Reading an antibody interface, one substitution at a time

The starting design is an antibody Fv that sits with both chains against a virulence factor domain-containing protein from Alphaproteobacteria.

Target sequence: MSDMTIIYWRDIPAQVRVGRGRRAARAVLPERFEQAIDRVAMRIGATDGDAYMAEWRDETVSCEGAPQQAADEKAAALDAAYDKERLKALIDNDGREPAAKG

Starting design: VH: QVQLVQSGAEVKKPGASVKVSCKASGYDFSIAPIHWVRQAPGQGLEWMGWILPGNGDTNYAQKVQGRVTMTADTSTSTAYMDLRSLRSDDTAVYYCARYSITYSRFVWGQGTTVTVSS VL: DIVMTQTPLSLSVTPGQPASISCKSSQSLLHKGKPRFFYWYLQKPGQPPQLLIYEAYLLASGVPDRFSGSGSGTDFTLKISRVEAEDVGIYYCMQILRTPITFGQGTKVEIK

Here is the predicted structure of the unmutated complex.
Amino acid sequence: MSDMTIIYWRDIPAQVRVGRGRRAARAVLPERFEQAIDRVAMRIGATDGDAYMAEWRDETVSCEGAPQQAADEKAAALDAAYDKERLKALIDNDGREPAAKG
Amino acid sequence: QVQLVQSGAEVKKPGASVKVSCKASGYDFSIAPIHWVRQAPGQGLEWMGWILPGNGDTNYAQKVQGRVTMTADTSTSTAYMDLRSLRSDDTAVYYCARYSITYSRFVWGQGTTVTVSS
Amino acid sequence: DIVMTQTPLSLSVTPGQPASISCKSSQSLLHKGKPRFFYWYLQKPGQPPQLLIYEAYLLASGVPDRFSGSGSGTDFTLKISRVEAEDVGIYYCMQILRTPITFGQGTKVEIK
């Protein structure tokens, strides 16, 4: 059993990690995620160190199975769940999910 | 993937200017800062400043304030660093760099050697 | 400005022996309890700097297991468990938590 960490900037996913230590399994997301984060940061003026750094957050859950496979599968799920339209909505809402949408 | 490709080596005399280019690809050039860092021979790394290409905002290190101008051309995805009134101690390798959120690190250009000598 | 101070500035090491390099920052580099914006680079002779360790602990791709990073807050350490000839060069710490981005002075590692 391992810890899976999903790293977000505000509500935009940036990275998935599984396991602990210096060689934790990692999965990257498609470039549009980074582009979404950068676009919001530029628009809201959070390009300096303090404002930009304040928005990073982690979510940690337990996971089972091979760490790299679990990381890759989660990254693929995030890729599918955060399509271009959802990312655009996040960008238009300053990197935040709209409140309580079903 | 993000790539930064810089212009070739330059040899200049004291008092001249140099303009180093940094062509970016693999991301939306206009929305993320480009940083410039230099390294004199046998010396450590020194941050020179950044430019945000989409609006032209800049932040220059105090040591080069007044002699440096950073610009960007969003139509060609190219950042420029123009250093004026060159002195022999401006001899260095000049790097452009952009922070990659995907990999949690800077992506660096290959470096441009600028030699200032009489 | 955050000042990064490396010690020692120079090491001569017998091949196969360990090496340890310290980097101390003038301000804490923690963000929400994590040193996310602290890095170690190696510059081999005649080459540009290459990333060794990011987020203080994580090995960059292709970096051998003999390298490790540790520390928190203001005190960071890079260790090489067994120095090899290819490890010769200058090691730099770097922080990007605040502008200006700052680097340690470098630690030159040589083989005796």

Residues are numbered sequentially along each chain. In the third heavy-chain loop, CDR-H3, Arg98 forms salt bridges with target Glu34 and Asp38, while Ile101 rests against target Glu34, Ile37 and Trp56. The light chain's CDR-L1 follows the target from Met53 to Asp58, and its CDR-L2 and nearby framework meet target Arg17, Arg22 and Arg23.

All structures and outcomes here are model predictions, and experiments might show something different. Each round tests a substitution against the incumbent, the best design so far.

What happens when heavy-chain L52I moves a side-chain branch in CDR-H2?

Prediction: Modelled affinity stays about the same. Like leucine, isoleucine lies against target Met42, and it also reaches Thr47. Elsewhere, contacts are traded: heavy-chain Tyr99 meets target Met53, but heavy-chain Asp28 loses its salt bridge to target Arg39. Either hydrophobic shape seems acceptable, and Leu52 stays.

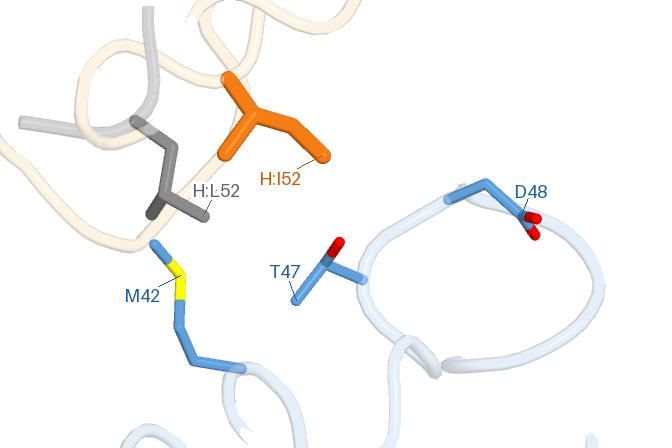
Heavy-chain L52I beside target Met42, Thr47 and Asp48, with the old side chain gray, the new one orange and target residues blue. In every panel, a dashed line is a polar contact in that particular model; the text goes by what most predictions agree on, which may be fewer bonds.

How does the reverse exchange, heavy-chain I101L, fare in CDR-H3?

Prediction: It roughly matches the incumbent in silico. Leucine keeps the backbone hydrogen bond to target Glu34 and the packing against Glu34, Ile37 and Trp56, and adds Tyr52. The extra neighbor brings no evident benefit, so Ile101 remains.

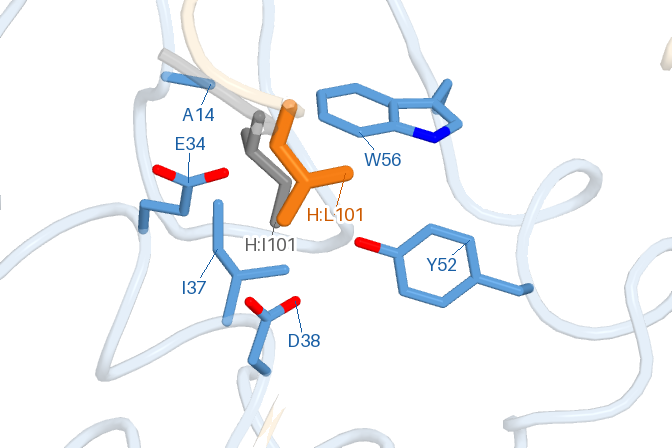
Heavy-chain I101L among target Glu34, Ile37, Tyr52 and Trp56.

What does a larger ring do in CDR-H1, with heavy-chain Y27W?

Prediction: Computed affinity is essentially unchanged. Tyrosine has no consistent contact with the target, and tryptophan only grazes target Glu34, while heavy-chain Thr102 loses its backbone bond to that glutamate. Position 27 is probably too peripheral for the ring to bury much surface, and the substitution is dropped.

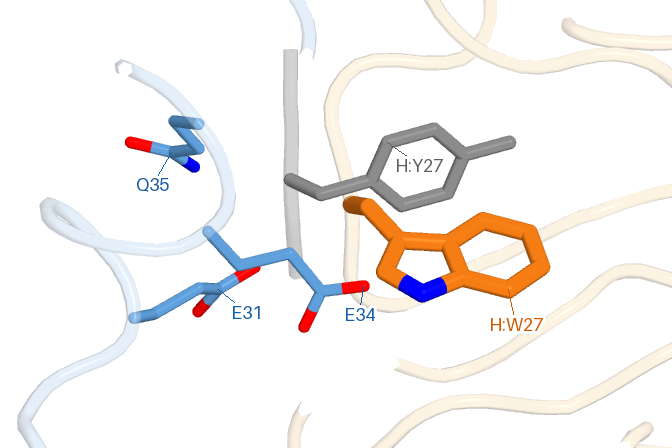
Heavy-chain Y27W with target Glu31, Glu34 and Gln35.

Does a positive charge next door, heavy-chain G26K, make a difference?

Prediction: The variant comes out about level in silico. Lysine could in principle pair with target Glu31, but like glycine it merely skims that residue and forms no salt bridge. Its charge may simply remain in water. Gly26 is retained.

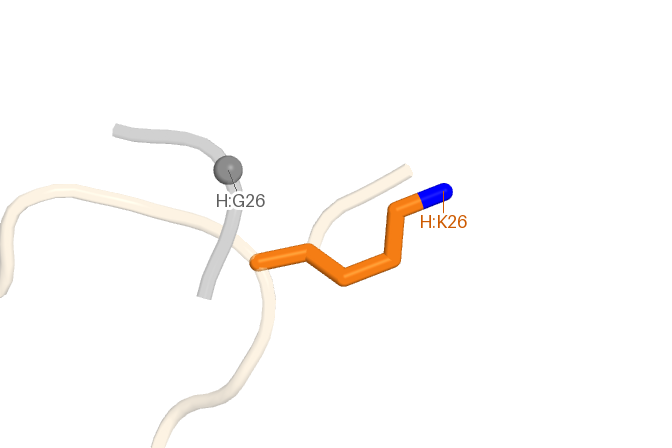
Heavy-chain G26K, with no target residue near enough to be drawn.

What follows from trimming a carbon in CDR-H3 with heavy-chain I101V?

Prediction: Expected affinity holds steady. Valine no longer reaches target Ile37, but preserves the backbone bond to Glu34 and the contact with Trp56. Together with the leucine result, this suggests some freedom among modest aliphatic side chains. The starting design is still the incumbent.

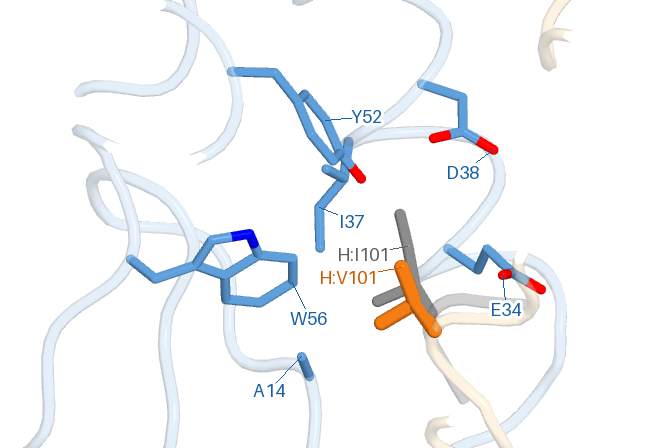
Heavy-chain I101V among target Glu34, Ile37, Tyr52 and Trp56.

What if light-chain L97D puts an acid in CDR-L3?

Prediction: Modelled affinity increases. Leucine makes only glancing contact with target Gly49, Asp50 and Met53, and aspartate only with Met53. Elsewhere, light-chain Arg36 no longer sits close to the like-charged target Arg17. Less repulsion or less poorly buried hydrophobic surface may help, though the direct contacts do not explain the gain. Asp97 is carried forward.

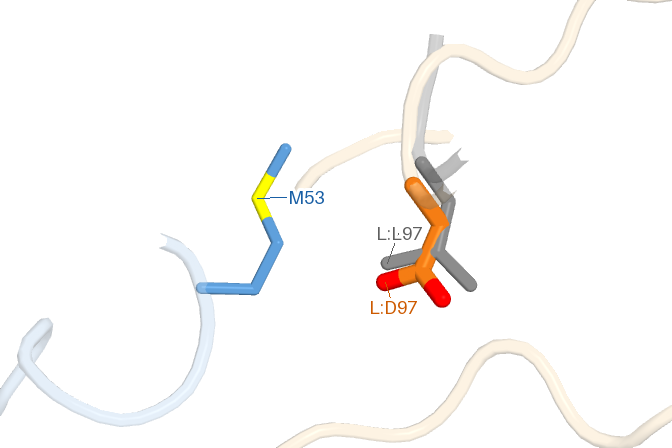
Light-chain L97D beside target Met53.

How does CDR-L2 respond when light-chain E55W trades charge for a broad aromatic surface?

Prediction: Computed affinity falls steeply. Glutamate forms a salt bridge with target Arg17, whereas the tryptophan variant cannot be placed reliably on the target, leaving no new contacts to interpret. Lost charge pairing, added bulk or both could be responsible. Glu55 stays.

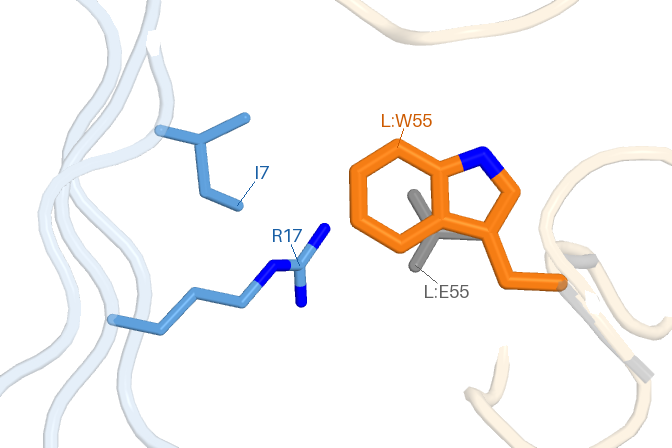
Light-chain E55W with target Ile7 and Arg17.

What comes of an aromatic residue in CDR-L1, light-chain K32Y?

Prediction: It underperforms the incumbent in silico. Lysine donates hydrogen bonds to the backbone of target Ala54 and Trp56, while tyrosine instead leans against Trp56 and Arg57. Backbone oxygens near a helix end suit a positive amino group, and the new packing apparently does not make up for losing it. Lys32 is kept.

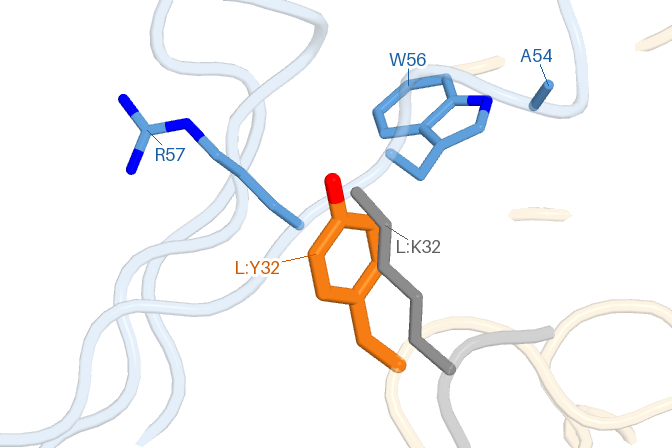
Light-chain K32Y beside target Ala54, Trp56 and Arg57.

Where does a longer, polar side chain in CDR-L2, light-chain A60Q, leave the design?

Prediction: Expected affinity decreases. Both residues only brush target Arg23, so local contacts offer no explanation. Farther away, heavy-chain Thr102 and Tyr103 lose backbone bonds to target Glu34 and Arg26 respectively, and light-chain Arg36 again approaches target Arg17. The cost may be indirect, and Ala60 remains.

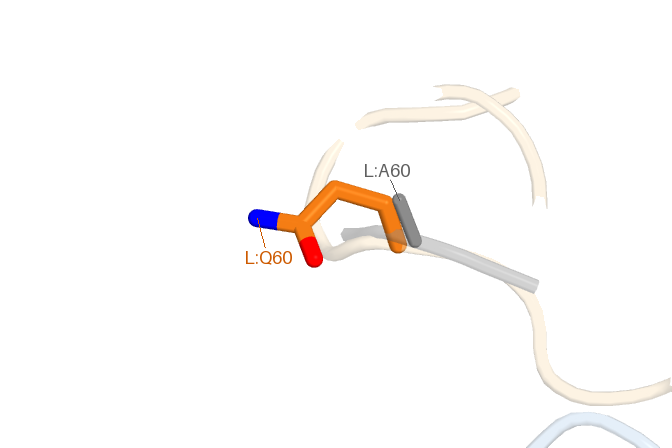
Light-chain A60Q, with no target residue close enough to appear.

Does it matter if heavy-chain I31T makes CDR-H1 more polar?

Prediction: There is little change in modelled affinity. In the incumbent, isoleucine lies along target Gln35, Asp38 and Met42; threonine meets Asp38 and Arg39. This helix face mixes polar and hydrophobic groups, which may be why either residue serves. The substitution is not adopted.

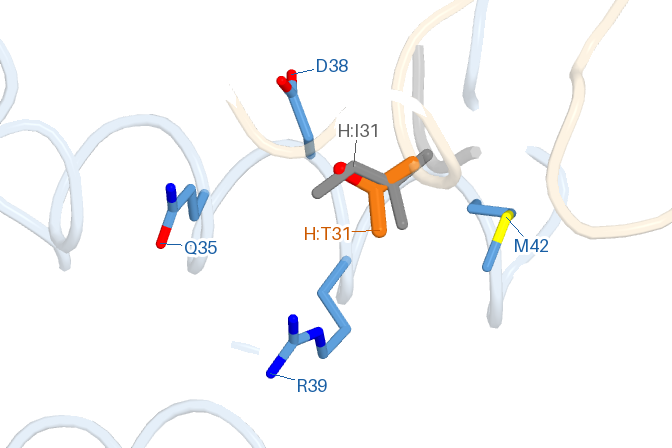
Heavy-chain I31T against target Gln35, Asp38, Arg39 and Met42.

What happens when heavy-chain S104Y puts a CDR-H3 hydroxyl at the end of a ring?

Prediction: The substitution is expected to destabilize the complex. Serine hydrogen-bonds to target Gln15, and tyrosine gives that up to rest against Arg26. Neighboring heavy-chain Tyr103 also loses its backbone bond to target Arg26. The hydroxyl probably needs serine's short reach, so Ser104 stays.

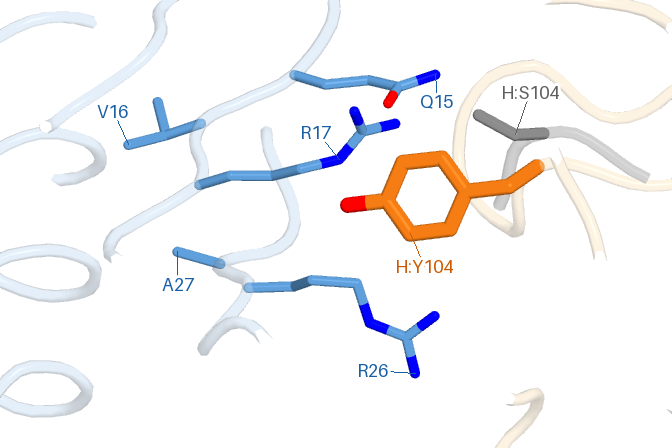
Heavy-chain S104Y with target Gln15, Arg17 and Arg26.

How does a polar ring fare in CDR-H3, with heavy-chain I101H?

Prediction: Computed affinity falls. Histidine keeps the backbone bond to target Glu34 and adds hydrogen bonds to Asp38 and Tyr52, but loses isoleucine's contact with Ile37. Those bonds may not repay the cost of taking a polar ring out of water and fitting it where aliphatic residues sit comfortably. The incumbent stands.

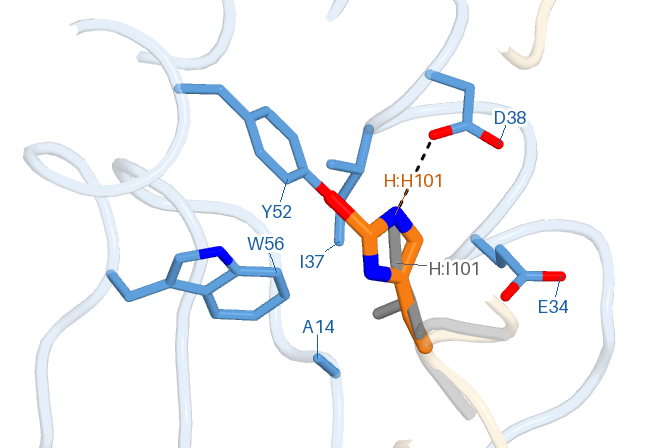
Heavy-chain I101H among target Glu34, Ile37, Asp38, Tyr52 and Trp56.

What is the effect of adding a hydroxyl to CDR-H1 with heavy-chain A32S?

Prediction: The variant outperforms the incumbent in silico. Alanine and serine both make only marginal contact with target Asp38. A hydroxyl may suit that acidic neighbor, but no new hydrogen bond accounts for the gain. The backbone bond from heavy-chain Tyr103 to target Arg26 disappears here too, so its loss alone is a poor explanation for earlier setbacks. Ser32 joins light-chain Asp97 in the incumbent.

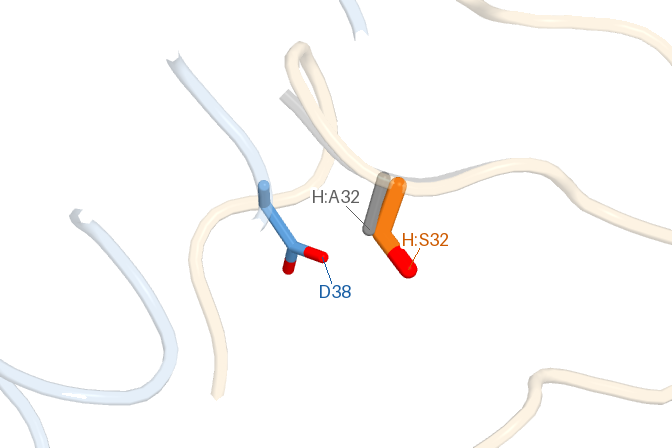
Heavy-chain A32S beside target Asp38.

What if light-chain F37L takes a ring out of CDR-L1?

Prediction: Modelled affinity rises. Phenylalanine contacts target Met53 and Trp56, while leucine keeps only Met53. Meanwhile, heavy-chain Tyr99 settles against target Tyr52 and Met53, and heavy-chain Ser100 gains a hydrogen bond to target Glu34, although heavy-chain Ile101 leaves target Ile37. The smaller residue may let CDR-H3 seat better. Leu37 is carried forward.

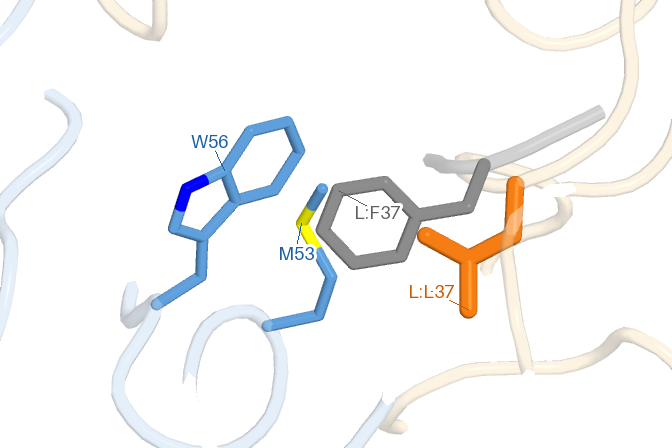
Light-chain F37L with target Met53 and Trp56.

How does this incumbent take a hydrophobic ring in CDR-H3, heavy-chain I101F?

Prediction: Expected affinity decreases sharply. Isoleucine now nestles among target Trp9, Ala14, Glu34 and Tyr52, with backbone bonds to Gln15 and Glu34. Phenylalanine reaches Ile37 and Trp56 but loses Ala14 and the Gln15 bond, and heavy-chain Ser104 loses a hydrogen bond to target Arg17. Since histidine also underperforms, ring shape or bulk seems the likely problem. Ile101 is retained.

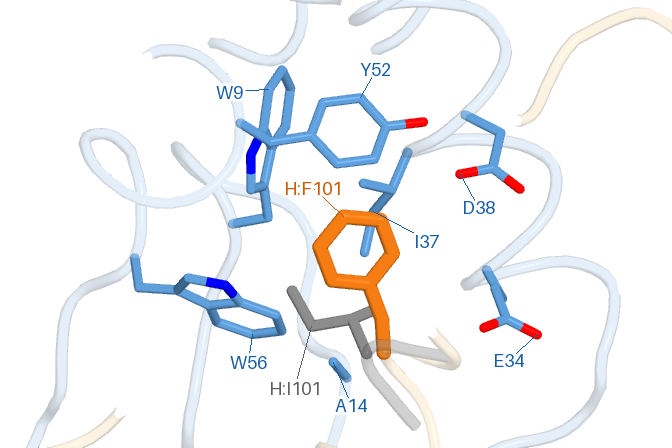
Heavy-chain I101F among target Trp9, Ala14, Glu34, Ile37, Tyr52 and Trp56.

What does a small, neutral residue do in CDR-L2, with light-chain E55A?

Prediction: It underperforms by a wide margin in silico. Glutamate pairs with target Arg17 and now also touches Trp56; with alanine, no dependable arrangement of the complex emerges. Both a large and a small replacement fare badly, pointing to the missing carboxylate as the shared cause. Glu55 is kept.

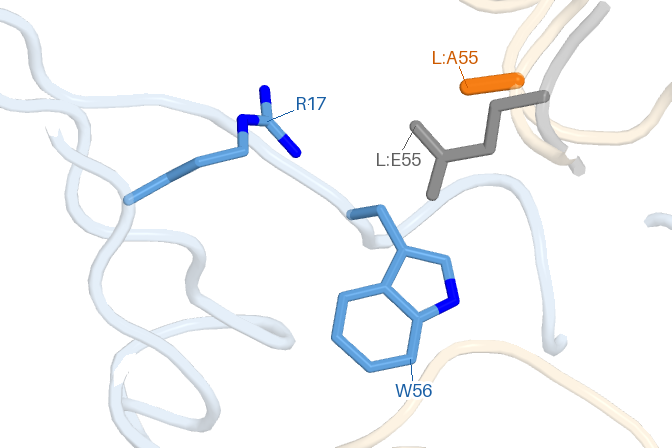
Light-chain E55A beside target Arg17 and Trp56.

What results when heavy-chain T102D brings a negative charge into CDR-H3?

Prediction: The change is expected to destabilize the complex severely. Threonine lies against target Val28 and hydrogen-bonds to Glu34. Aspartate makes backbone bonds to target Arg26 and Glu34, but loses Val28 and brings its charge close to that of Glu34. Heavy-chain Ser100 also loses its bond to this glutamate. Repulsion and lost packing plausibly combine, and Thr102 stays.

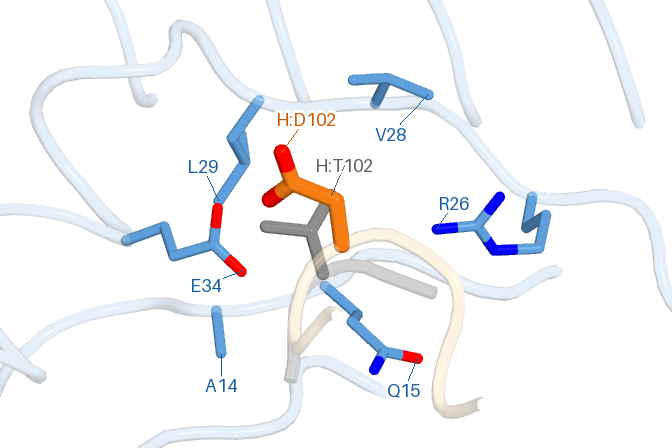
Heavy-chain T102D with target Arg26, Val28 and Glu34.

How does heavy-chain S104Y behave with heavy-chain Ser32 and light-chain Leu37 in place?

Prediction: Computed affinity falls far below the incumbent's. Serine now hydrogen-bonds to both target Gln15 and Arg17, and tyrosine scarcely reaches either. The salt bridge from heavy-chain Asp28 to target Arg39 also goes. The penalty may be larger in this round because serine has more to lose. The substitution is rejected.

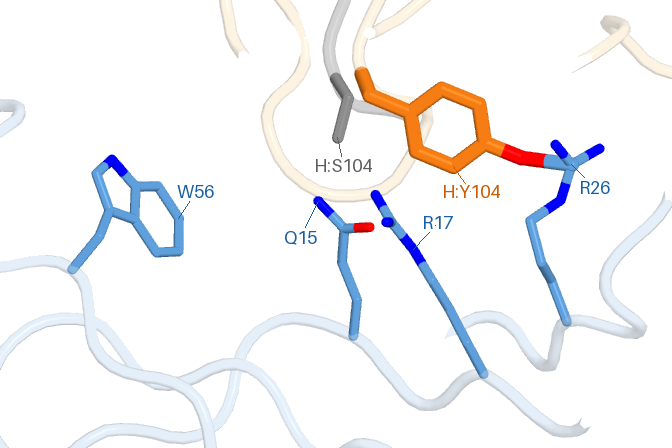
Heavy-chain S104Y with target Gln15, Arg17, Arg26 and Trp56.

The best design overall carries light-chain L97D + heavy-chain A32S + light-chain F37L. It far outperforms the starting design in silico, and its interface is predicted with confidence.

Final design: VH: QVQLVQSGAEVKKPGASVKVSCKASGYDFSISPIHWVRQAPGQGLEWMGWILPGNGDTNYAQKVQGRVTMTADTSTSTAYMDLRSLRSDDTAVYYCARYSITYSRFVWGQGTTVTVSS VL: DIVMTQTPLSLSVTPGQPASISCKSSQSLLHKGKPRLFYWYLQKPGQPPQLLIYEAYLLASGVPDRFSGSGSGTDFTLKISRVEAEDVGIYYCMQIDRTPITFGQGTKVEIK

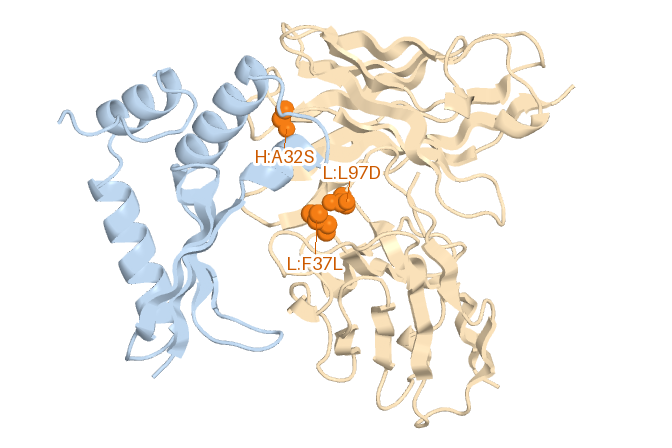
The whole final complex, with the target pale blue, the binder pale orange and the side chains that differ from the start as orange spheres.

What, then, does this target want from a binder? The predictions favor a compact CDR-H3 fitted around target Glu34. On the heavy chain, that means a modest aliphatic residue at 101, threonine at 102 to serve both target Val28 and Glu34, and a small hydrogen-bonding residue at 104 for target Gln15 and Arg17. On the light chain, they favor glutamate at 55 opposite target Arg17 and lysine at 32 for the target backbone. Salt bridges from heavy-chain Arg98 and light-chain Lys34, Arg36, Asp65 and Arg98 also span the modelled interface, though no round substitutes those residues.

The predicted gains come from beside these anchors: leucine at light-chain 37 against target Met53, aspartate at light-chain 97, whose backbone bonds to that of target Asp50 in the final model, and serine at heavy-chain 32. The predictions argue against rings at heavy-chain 101 and 104 or light-chain 32, an acid at heavy-chain 102, glutamine at light-chain 60, and removing the charge at light-chain 55.